Q: What kind of surface on the target does this binder cover? The target is the C-terminal domain-containing protein of flagellar hook-associated protein 2 from Agathobacter, and the binder is a 73-residue minibinder.
Target sequence: MRNFYSNNRDAMKSSKRKEYSITELAYDDSTALHRAAKKLKNYKYSDDENTDNIRGTVMALVDTYNNSIDSASNSSSSSMKRYAKQLKKLAGKYTDELEDIGITINKDGTLKANEELVKKADADTLNSLFGNDNDFTSSLYRVSRQMSSSSHDDYYTSLRTGSNINLTV
Starting binder sequence: FRATEEEIQILLKIAEKYFDELDDDDALEIFFQLHFYYLEHPDSERAKKAIILLGKKANDKYSEEIVEELEKQ

Modelled complex:
């Protein structure tokens, strides 16, 4: 039930992104980031059966984070631009922990994952970044939820105020 | 971006039959999708009813504002 809806909304492929307005992309991207952050927040890191799923969710986090930076930074919404800056600042606070699991921060604030290193990250290393001992995951969760809600409101407001978004399929 | 017509029918059933099992994040996400649908199908009383219930559970300022607007209709 929940798995059908949640699992069908991974990061949008680049070929499909040009079919949507920046407002639509900002919503999809931030919602996908929020789902990844929620999963990372809810895992039991001490349970070894979760470790492969955590590794997969980390790869989804990188993709959805990068999409969110792109769409939010290019949004006309000052709030979305501010949220993009908040995400970059958040990642910058955890540069060393990200590198320990195979993730580097690019000059533009986006993330680059070394998939081979992420696939090898052990539960203790994953816990040190995503677990309850720091606020990385909880901050991602909070900011991405704010972005998802704000971008939905931007879209709804644009329709009410007569901003011409073509809704025909 | 938008749920397909088939997904909307599933989301309506979740809102109607499994409401108590939803946390606030689930309620918010389903609220957004049904609200997108309702904007294109304002005749749908089923969607309107579901949106009002979900928006009250979602713990989100924008969903609360939308619910207030819908209840004033």
């Amino acid at each position: 039930m929940r798995n059908f809806y949640s699992n069908n909304r991974d990061a949008m492929k680049s070929s499909k992104r040009k079919e949507y307005s920046i407002t639509e992309l900002a919503y999809d991207d931030s919602t996908a980031l929020h789902r990844a952050a929620k999963k990372l927040k809810n895992y039991k890191y001490s349970d070894d059966e979760n470790t492969d799923n955590i590794r997969g969710t980390v790869m989804a986090l990188v993709d959805t984070y990068n999409n969110s930076i792109d769409s939010a930074s290019n949004s006309s919404s000052s709030s979305m631009k501010r949220y993009a800056k908040q995400l970059k600042k958040l990642a910058g606070k955890y540069t060393d922990e990200l590198e320990d699991i195979g993730i580097t921060i690019n000059k533009d604030g986006t993330l680059k994952a070394n998939e081979e290193l992420v696939k090898k990250a052990d539960a203790d290393t994953l816990n040190s970044l995503f677990g309850n001992d720091n606020d990385f995951t909880s901050s991602l969760y909070r900011v991405s939820r704010q972005m998802s809600s704000s971008s939905h409101d931007d879209y709804y407001t644009s329709l009410r105020t007569g901003s011409n978004i073509n809704l025909t399929v | 971006f938008r749920a397909t017509e088939e997904e909307i029918q599933i989301l309506l059933k979740i809102a109607e039959k499994y409401f108590d099992e939803l946390d606030d994040d689930d309620a918010l996400e389903i609220f957004f999708q049904l609200h997108f649908y309702y904007l294109e199908h304002p005749d749908s009383e089923r969607a309107k009813k579901a949106i009002i219930l979900l928006g009250k559970k979602a713990n989100d300022k924008y969903s609360e504002e939308i619910v207030e607007e819908l209840e004033k209709q």

A: It covers a mostly helical face, rich in tyrosine and histidine and dotted with positively charged lysines and arginines. The target's Tyr27, His152, Tyr155 and Tyr156 offer aromatic surface, while its Arg35, Lys38 and Arg145 offer positive charge. The starting binder meets them with Phe1 in its opening loop, a run of acids (Asp23 to Asp26) leading into its second helix, aromatic and greasy residues further along that helix, and a few residues of its fourth. All of this is modelled: the structures and the binding outcomes alike come from computation, not from experiment.

Q: Tyr62 sits in the binder's fourth helix. What does Tyr62Asn do?

A: The mutant is predicted to bind more tightly than the start, so it becomes the running best. Tyr62 lies against the target's Ser149, Ser150 and Asp153. Asn62 keeps the contact with Asp153 and hydrogen-bonds to Ser149, both to its side chain and to its backbone. A likely reason is that a small polar side chain suits this serine-rich patch better than a large aromatic ring.

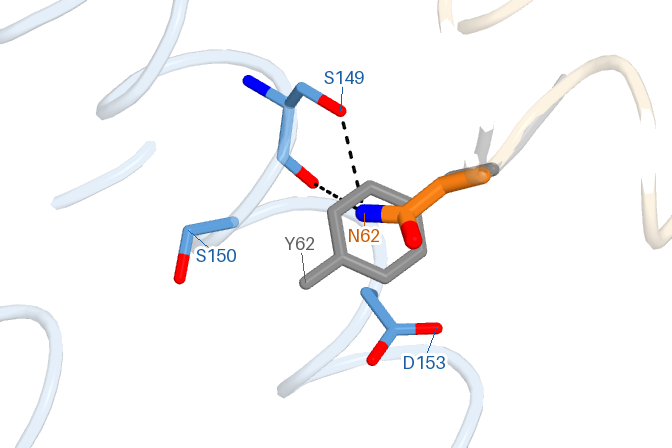
Close-up of Tyr62Asn, with the target's Ser149, Ser150 and Asp153 drawn. Here and below, any dashes link polar atoms that lie close in one sampled model; the text counts only contacts that most of the models share.

Q: Asp25 is near the start of the second helix. What happens with Asp25Gln?

A: This mutant is predicted to bind far more weakly, and the edit is dropped. Asp25 forms salt bridges with the target's Lys38 and Arg145 and hydrogen bonds with its His34 and Tyr141. Gln25 only rests against Arg145, the binder shifts in its modelled position, and Phe1 loses its contacts with the target's Tyr20 and Glu24. Glutamine is polar but uncharged, so the loss of the negative charge probably matters most.

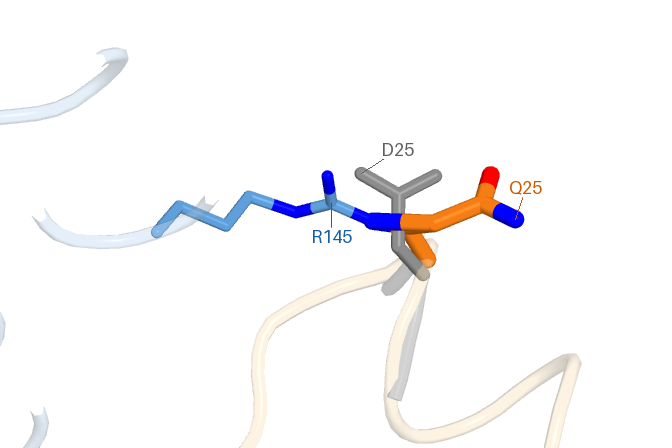
Close-up of Asp25Gln, with the old binder laid onto the new pose and the target's Arg145 drawn.

Q: And Asp24Leu, one residue earlier?

A: Binding is predicted to be far weaker, so the running best stands. Asp24 pairs with the target's Arg145 twice over, through a salt bridge from its side chain and a hydrogen bond from its backbone. With Leu24 the model settles on no reliable placement, so there are no new contacts to read. The simplest inference is that a greasy side chain cannot answer the arginine's positive charge.

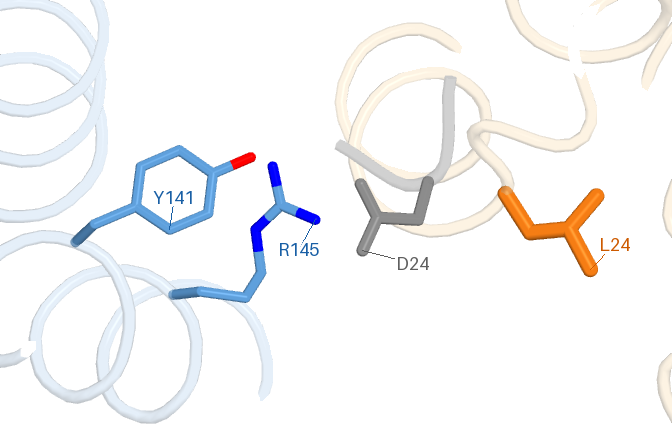
Close-up of Asp24Leu, with the target's Tyr141 and Arg145 drawn.

Q: Leu11 lies in the first helix. How does Leu11Tyr fare?

A: It is predicted to bind about as tightly as the running best, which is therefore kept. Leu11 rests on the target's Phe4, whereas Tyr11 makes no lasting contact. Phe1 also loses its touch on the target's Asp28, and Asp24 its backbone hydrogen bond to Arg145. Since these losses come at no clear predicted cost, Leu11 seems to contribute little.

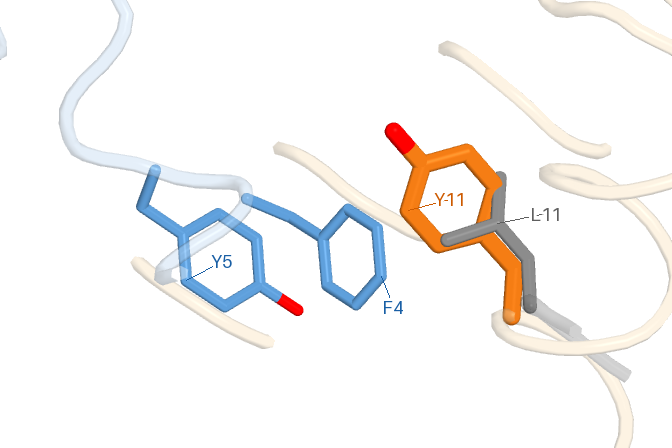
Close-up of Leu11Tyr, with the target's Phe4 and Tyr5 drawn.

Q: What about Asp26Glu, which keeps the negative charge in the second helix?

A: The prediction is much weaker binding, and the edit is not carried forward. In the running best, Asp26 has only slight contact with the target's Met1 and Lys38. The Glu26 mutant gets no trustworthy placement. Charge is unchanged, so the extra length of glutamate is the obvious suspect, but such slight contacts don't explain so large a drop.

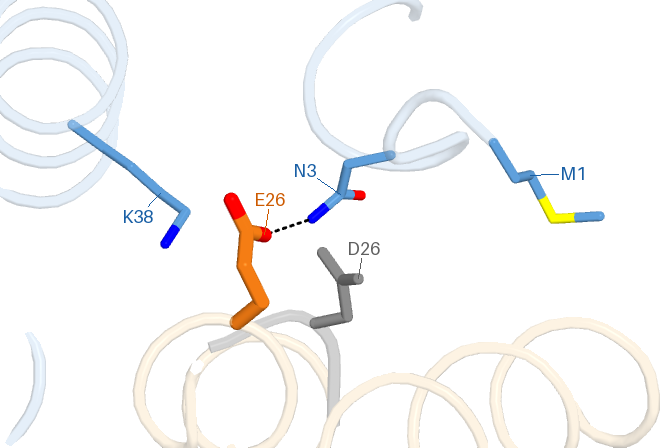
Close-up of Asp26Glu, with the target's Met1, Asn3 and Lys38 drawn.

Q: Arg2 is in the loop at the binder's front end. What does Arg2Leu do?

A: The mutant is predicted to bind more tightly, and it replaces the running best, which now carries Tyr62Asn + Arg2Leu. Arg2 hydrogen-bonds to the target's Tyr155, and Leu2 has no steady contact at all. Nearby, the pairing with the target's Arg145 is reshuffled: Asp24 lets go, while Glu29 gains a salt bridge and Asp25 a backbone hydrogen bond. These contacts don't clearly account for the gain. One possibility is that removing a positive charge helps against a face that is already positive.

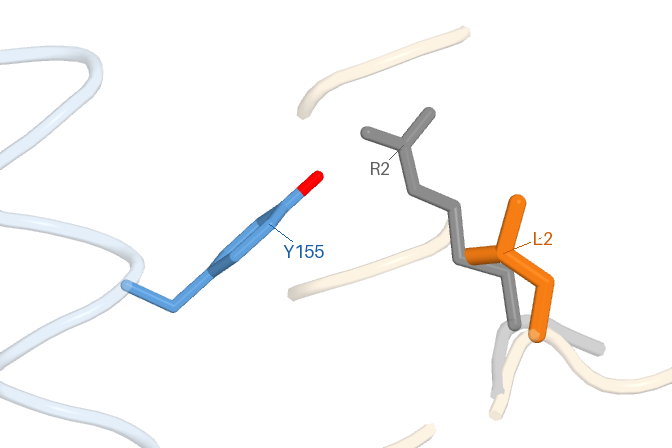
Close-up of Arg2Leu, with the target's Tyr155 drawn.

Q: Phe32 is in the middle of the second helix. How does Phe32Trp do?

A: Its predicted binding is far weaker, so Phe32 stays. Trp32 touches the same target residues as Phe32 did: Tyr27, Ser149 and His152. Around it, Asp24 regains its salt bridge with the target's Arg145, but Glu29 loses one and Asp25 loses its backbone hydrogen bond there. The contact list alone doesn't explain the size of the drop, though tryptophan's greater bulk may be hard to fit.

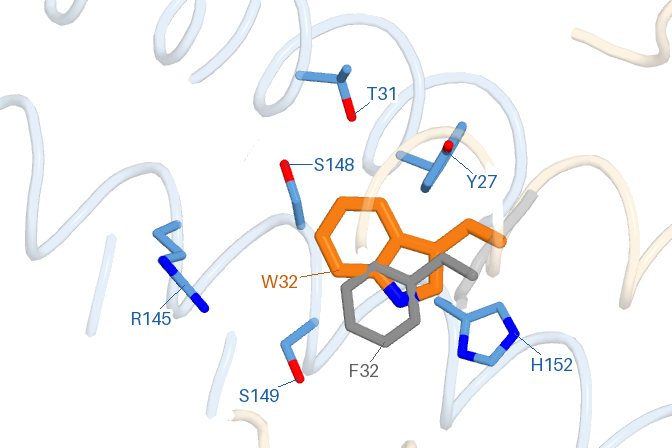
Close-up of Phe32Trp, with the target's Tyr27, Thr31, Arg145, Ser148, Ser149 and His152 drawn.

Q: And Phe32His, at the same position?

A: This one is predicted to bind more tightly and becomes the running best, now Tyr62Asn + Arg2Leu + Phe32His. His32 still lies against the target's Tyr27 and His152, gives up Ser149, and adds a hydrogen bond to Tyr27. Asp24 again holds the target's Arg145 through both side chain and backbone, while Glu29 loses its salt bridge there. A ring that is smaller than tryptophan and more polar than phenylalanine plausibly suits these polar aromatic neighbors.

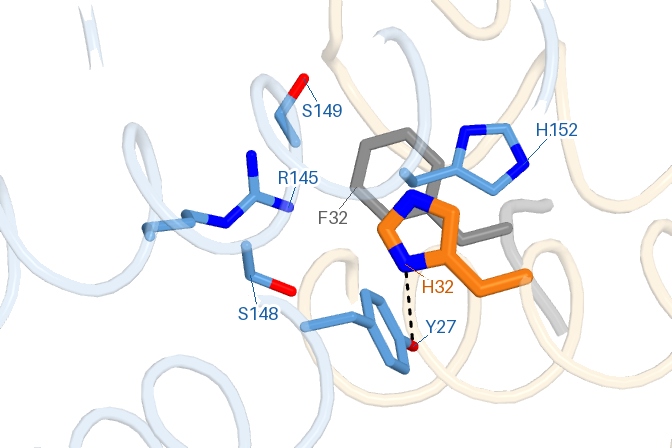
Close-up of Phe32His, with the target's Tyr27, Arg145, Ser148, Ser149 and His152 drawn.

Q: Leu39 is further along the second helix. What does Leu39Val change?

A: It is predicted to bind more weakly, and Leu39 is retained. Leu39 sits against the target's Tyr156. Val39 keeps that contact and even reaches Leu159, so the contacts don't show what is lost. Valine is the smaller side chain, and it may simply fill the space less well.

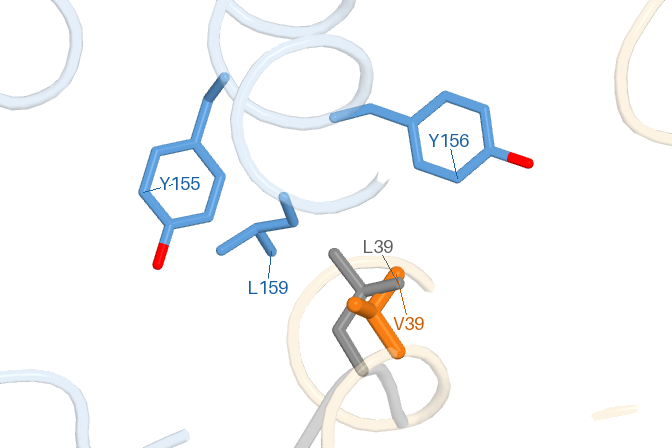
Close-up of Leu39Val, with the target's Tyr155, Tyr156 and Leu159 drawn.

Q: Phe36 is on the same helix. What follows from Phe36Val?

A: Weaker predicted binding, so the edit is set aside. Phe36 lies among three aromatic residues of the target: Tyr27, His152 and Tyr155. Val36 holds on only to Tyr155, and although Phe1 picks up His152, it loses Asp28. Valine is probably too small, and lacks the ring, to span this aromatic cluster.

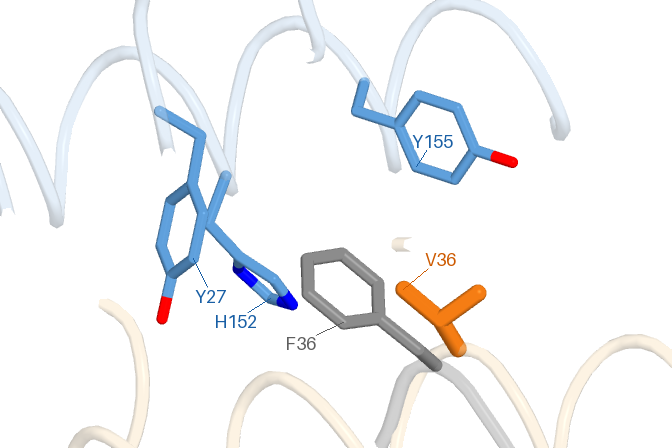
Close-up of Phe36Val, with the target's Tyr27, His152 and Tyr155 drawn.

Q: Does a larger ring behave differently there, as in Phe36Trp?

A: This mutant, too, is predicted to bind more weakly than the running best, which is unchanged. Trp36 keeps all three of phenylalanine's partners, and Ile10 gains a contact with the target's Phe4. The contacts therefore give no reason for the loss. Set beside the valine result, it suggests that phenylalanine's size is close to what the site accepts.

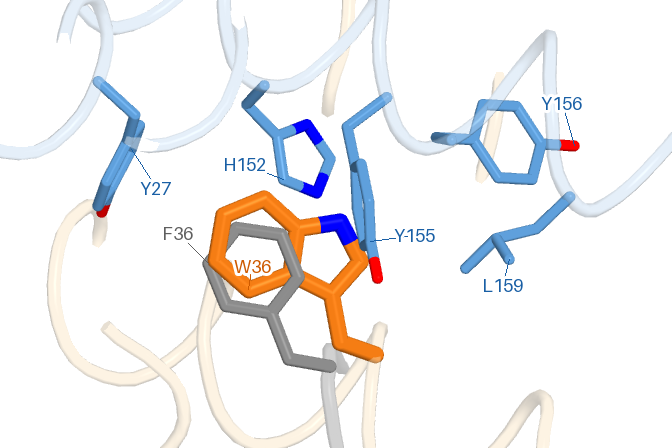
Close-up of Phe36Trp, with the target's Tyr27, His152, Tyr155, Tyr156 and Leu159 drawn.

Q: Ser44 is in a loop after the second helix. What does Ser44Asp do?

A: Predicted binding is about the same, and the running best keeps Ser44. Neither serine nor aspartate has a steady contact with the target. An added negative charge this far from the interface seems to count for little.

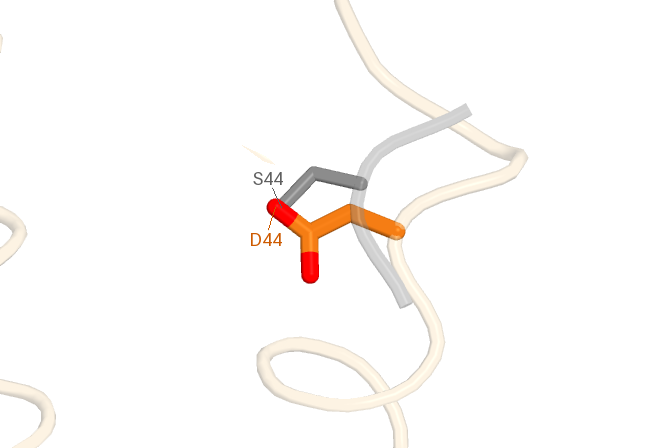
Close-up of Ser44Asp, with no target residue close enough to be drawn.

Q: And Glu21Asp, toward the end of the first helix?

A: Again there is no real change in predicted binding, and Glu21 remains. Neither side chain has a steady partner on the target, and the charge is the same, so a flat result is unsurprising.

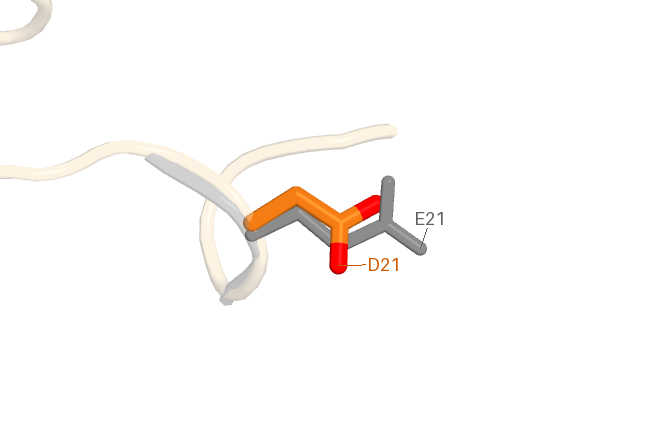
Close-up of Glu21Asp, with no target residue close enough to be drawn.

Q: Ala58 is near the end of the third helix. What does Ala58Pro do?

A: The mutant is predicted to bind far more weakly, and Ala58 is kept. Ala58 reaches the target through its backbone, with a hydrogen bond to Arg145. With Pro58 the model finds no dependable placement. Proline is rigid and tends to disturb helices, so it may upset the local backbone on which that bond depends.

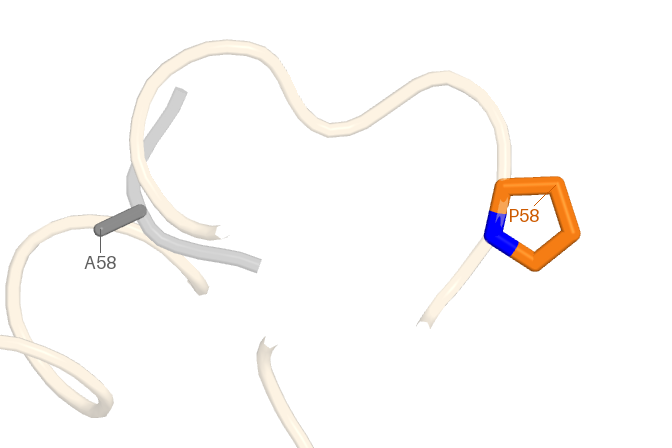
Close-up of Ala58Pro, with the mutant laid onto the earlier design's pose and no target residue close enough to be drawn.

Q: Glu69 is in the fourth helix. How does Glu69Tyr fare?

A: It is predicted to bind more weakly, so Glu69 stays in the running best. Glu69 hydrogen-bonds to the target's Tyr156, and Tyr69 merely grazes that residue. Asp24 also loses its backbone hydrogen bond to the target's Arg145. Swapping a charged, polar side chain for a mostly aromatic one appears to give up a useful polar contact.

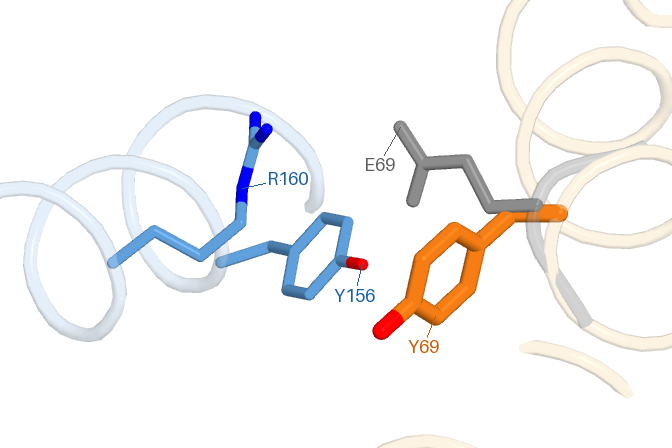
Close-up of Glu69Tyr, with the target's Tyr156 and Arg160 drawn.

Q: Which design is the overall best, then?

A: The one carrying Tyr62Asn + Arg2Leu + Phe32His. It is predicted to bind far more tightly than the starting design, and its modelled interface is confident.
Final binder sequence: FLATEEEIQILLKIAEKYFDELDDDDALEIFHQLHFYYLEHPDSERAKKAIILLGKKANDKNSEEIVEELEKQ

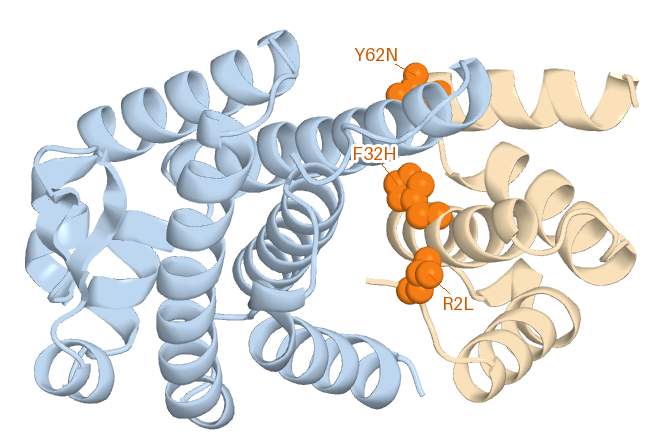
The whole final complex, with the target in pale blue, the binder in pale orange, and the side chains that differ from the start as orange spheres.

Q: What does this target want from a binder?

A: The predictions favor acids at the start of the second helix, facing the target's Lys38 and Arg145. Asp24 and Asp25 should keep their negative charge, and at position 26 even glutamate is a poor stand-in for aspartate, for reasons the contacts leave open.

Further along that helix, the predictions favor side chains of the right size against the target's aromatic residues. Position 36 wants phenylalanine, with both valine and tryptophan predicted weaker. Position 39 prefers leucine to valine. Position 32 does best with histidine, then phenylalanine, with tryptophan far behind. In the fourth helix, polar side chains are favored: asparagine at 62, beside the target's Ser149, and glutamate at 69, beside its Tyr156.

Phe1 makes many contacts in the final model, but it was never varied, so its importance is untested. Leucine is favored over arginine at position 2, though the cause is uncertain. Positions 11, 21 and 44 tolerated the single edit tried at each.

What to avoid is removing charge at 24 or 25, forcing extra bulk into 32 or 36, and placing proline at 58, where the backbone itself meets the target's Arg145.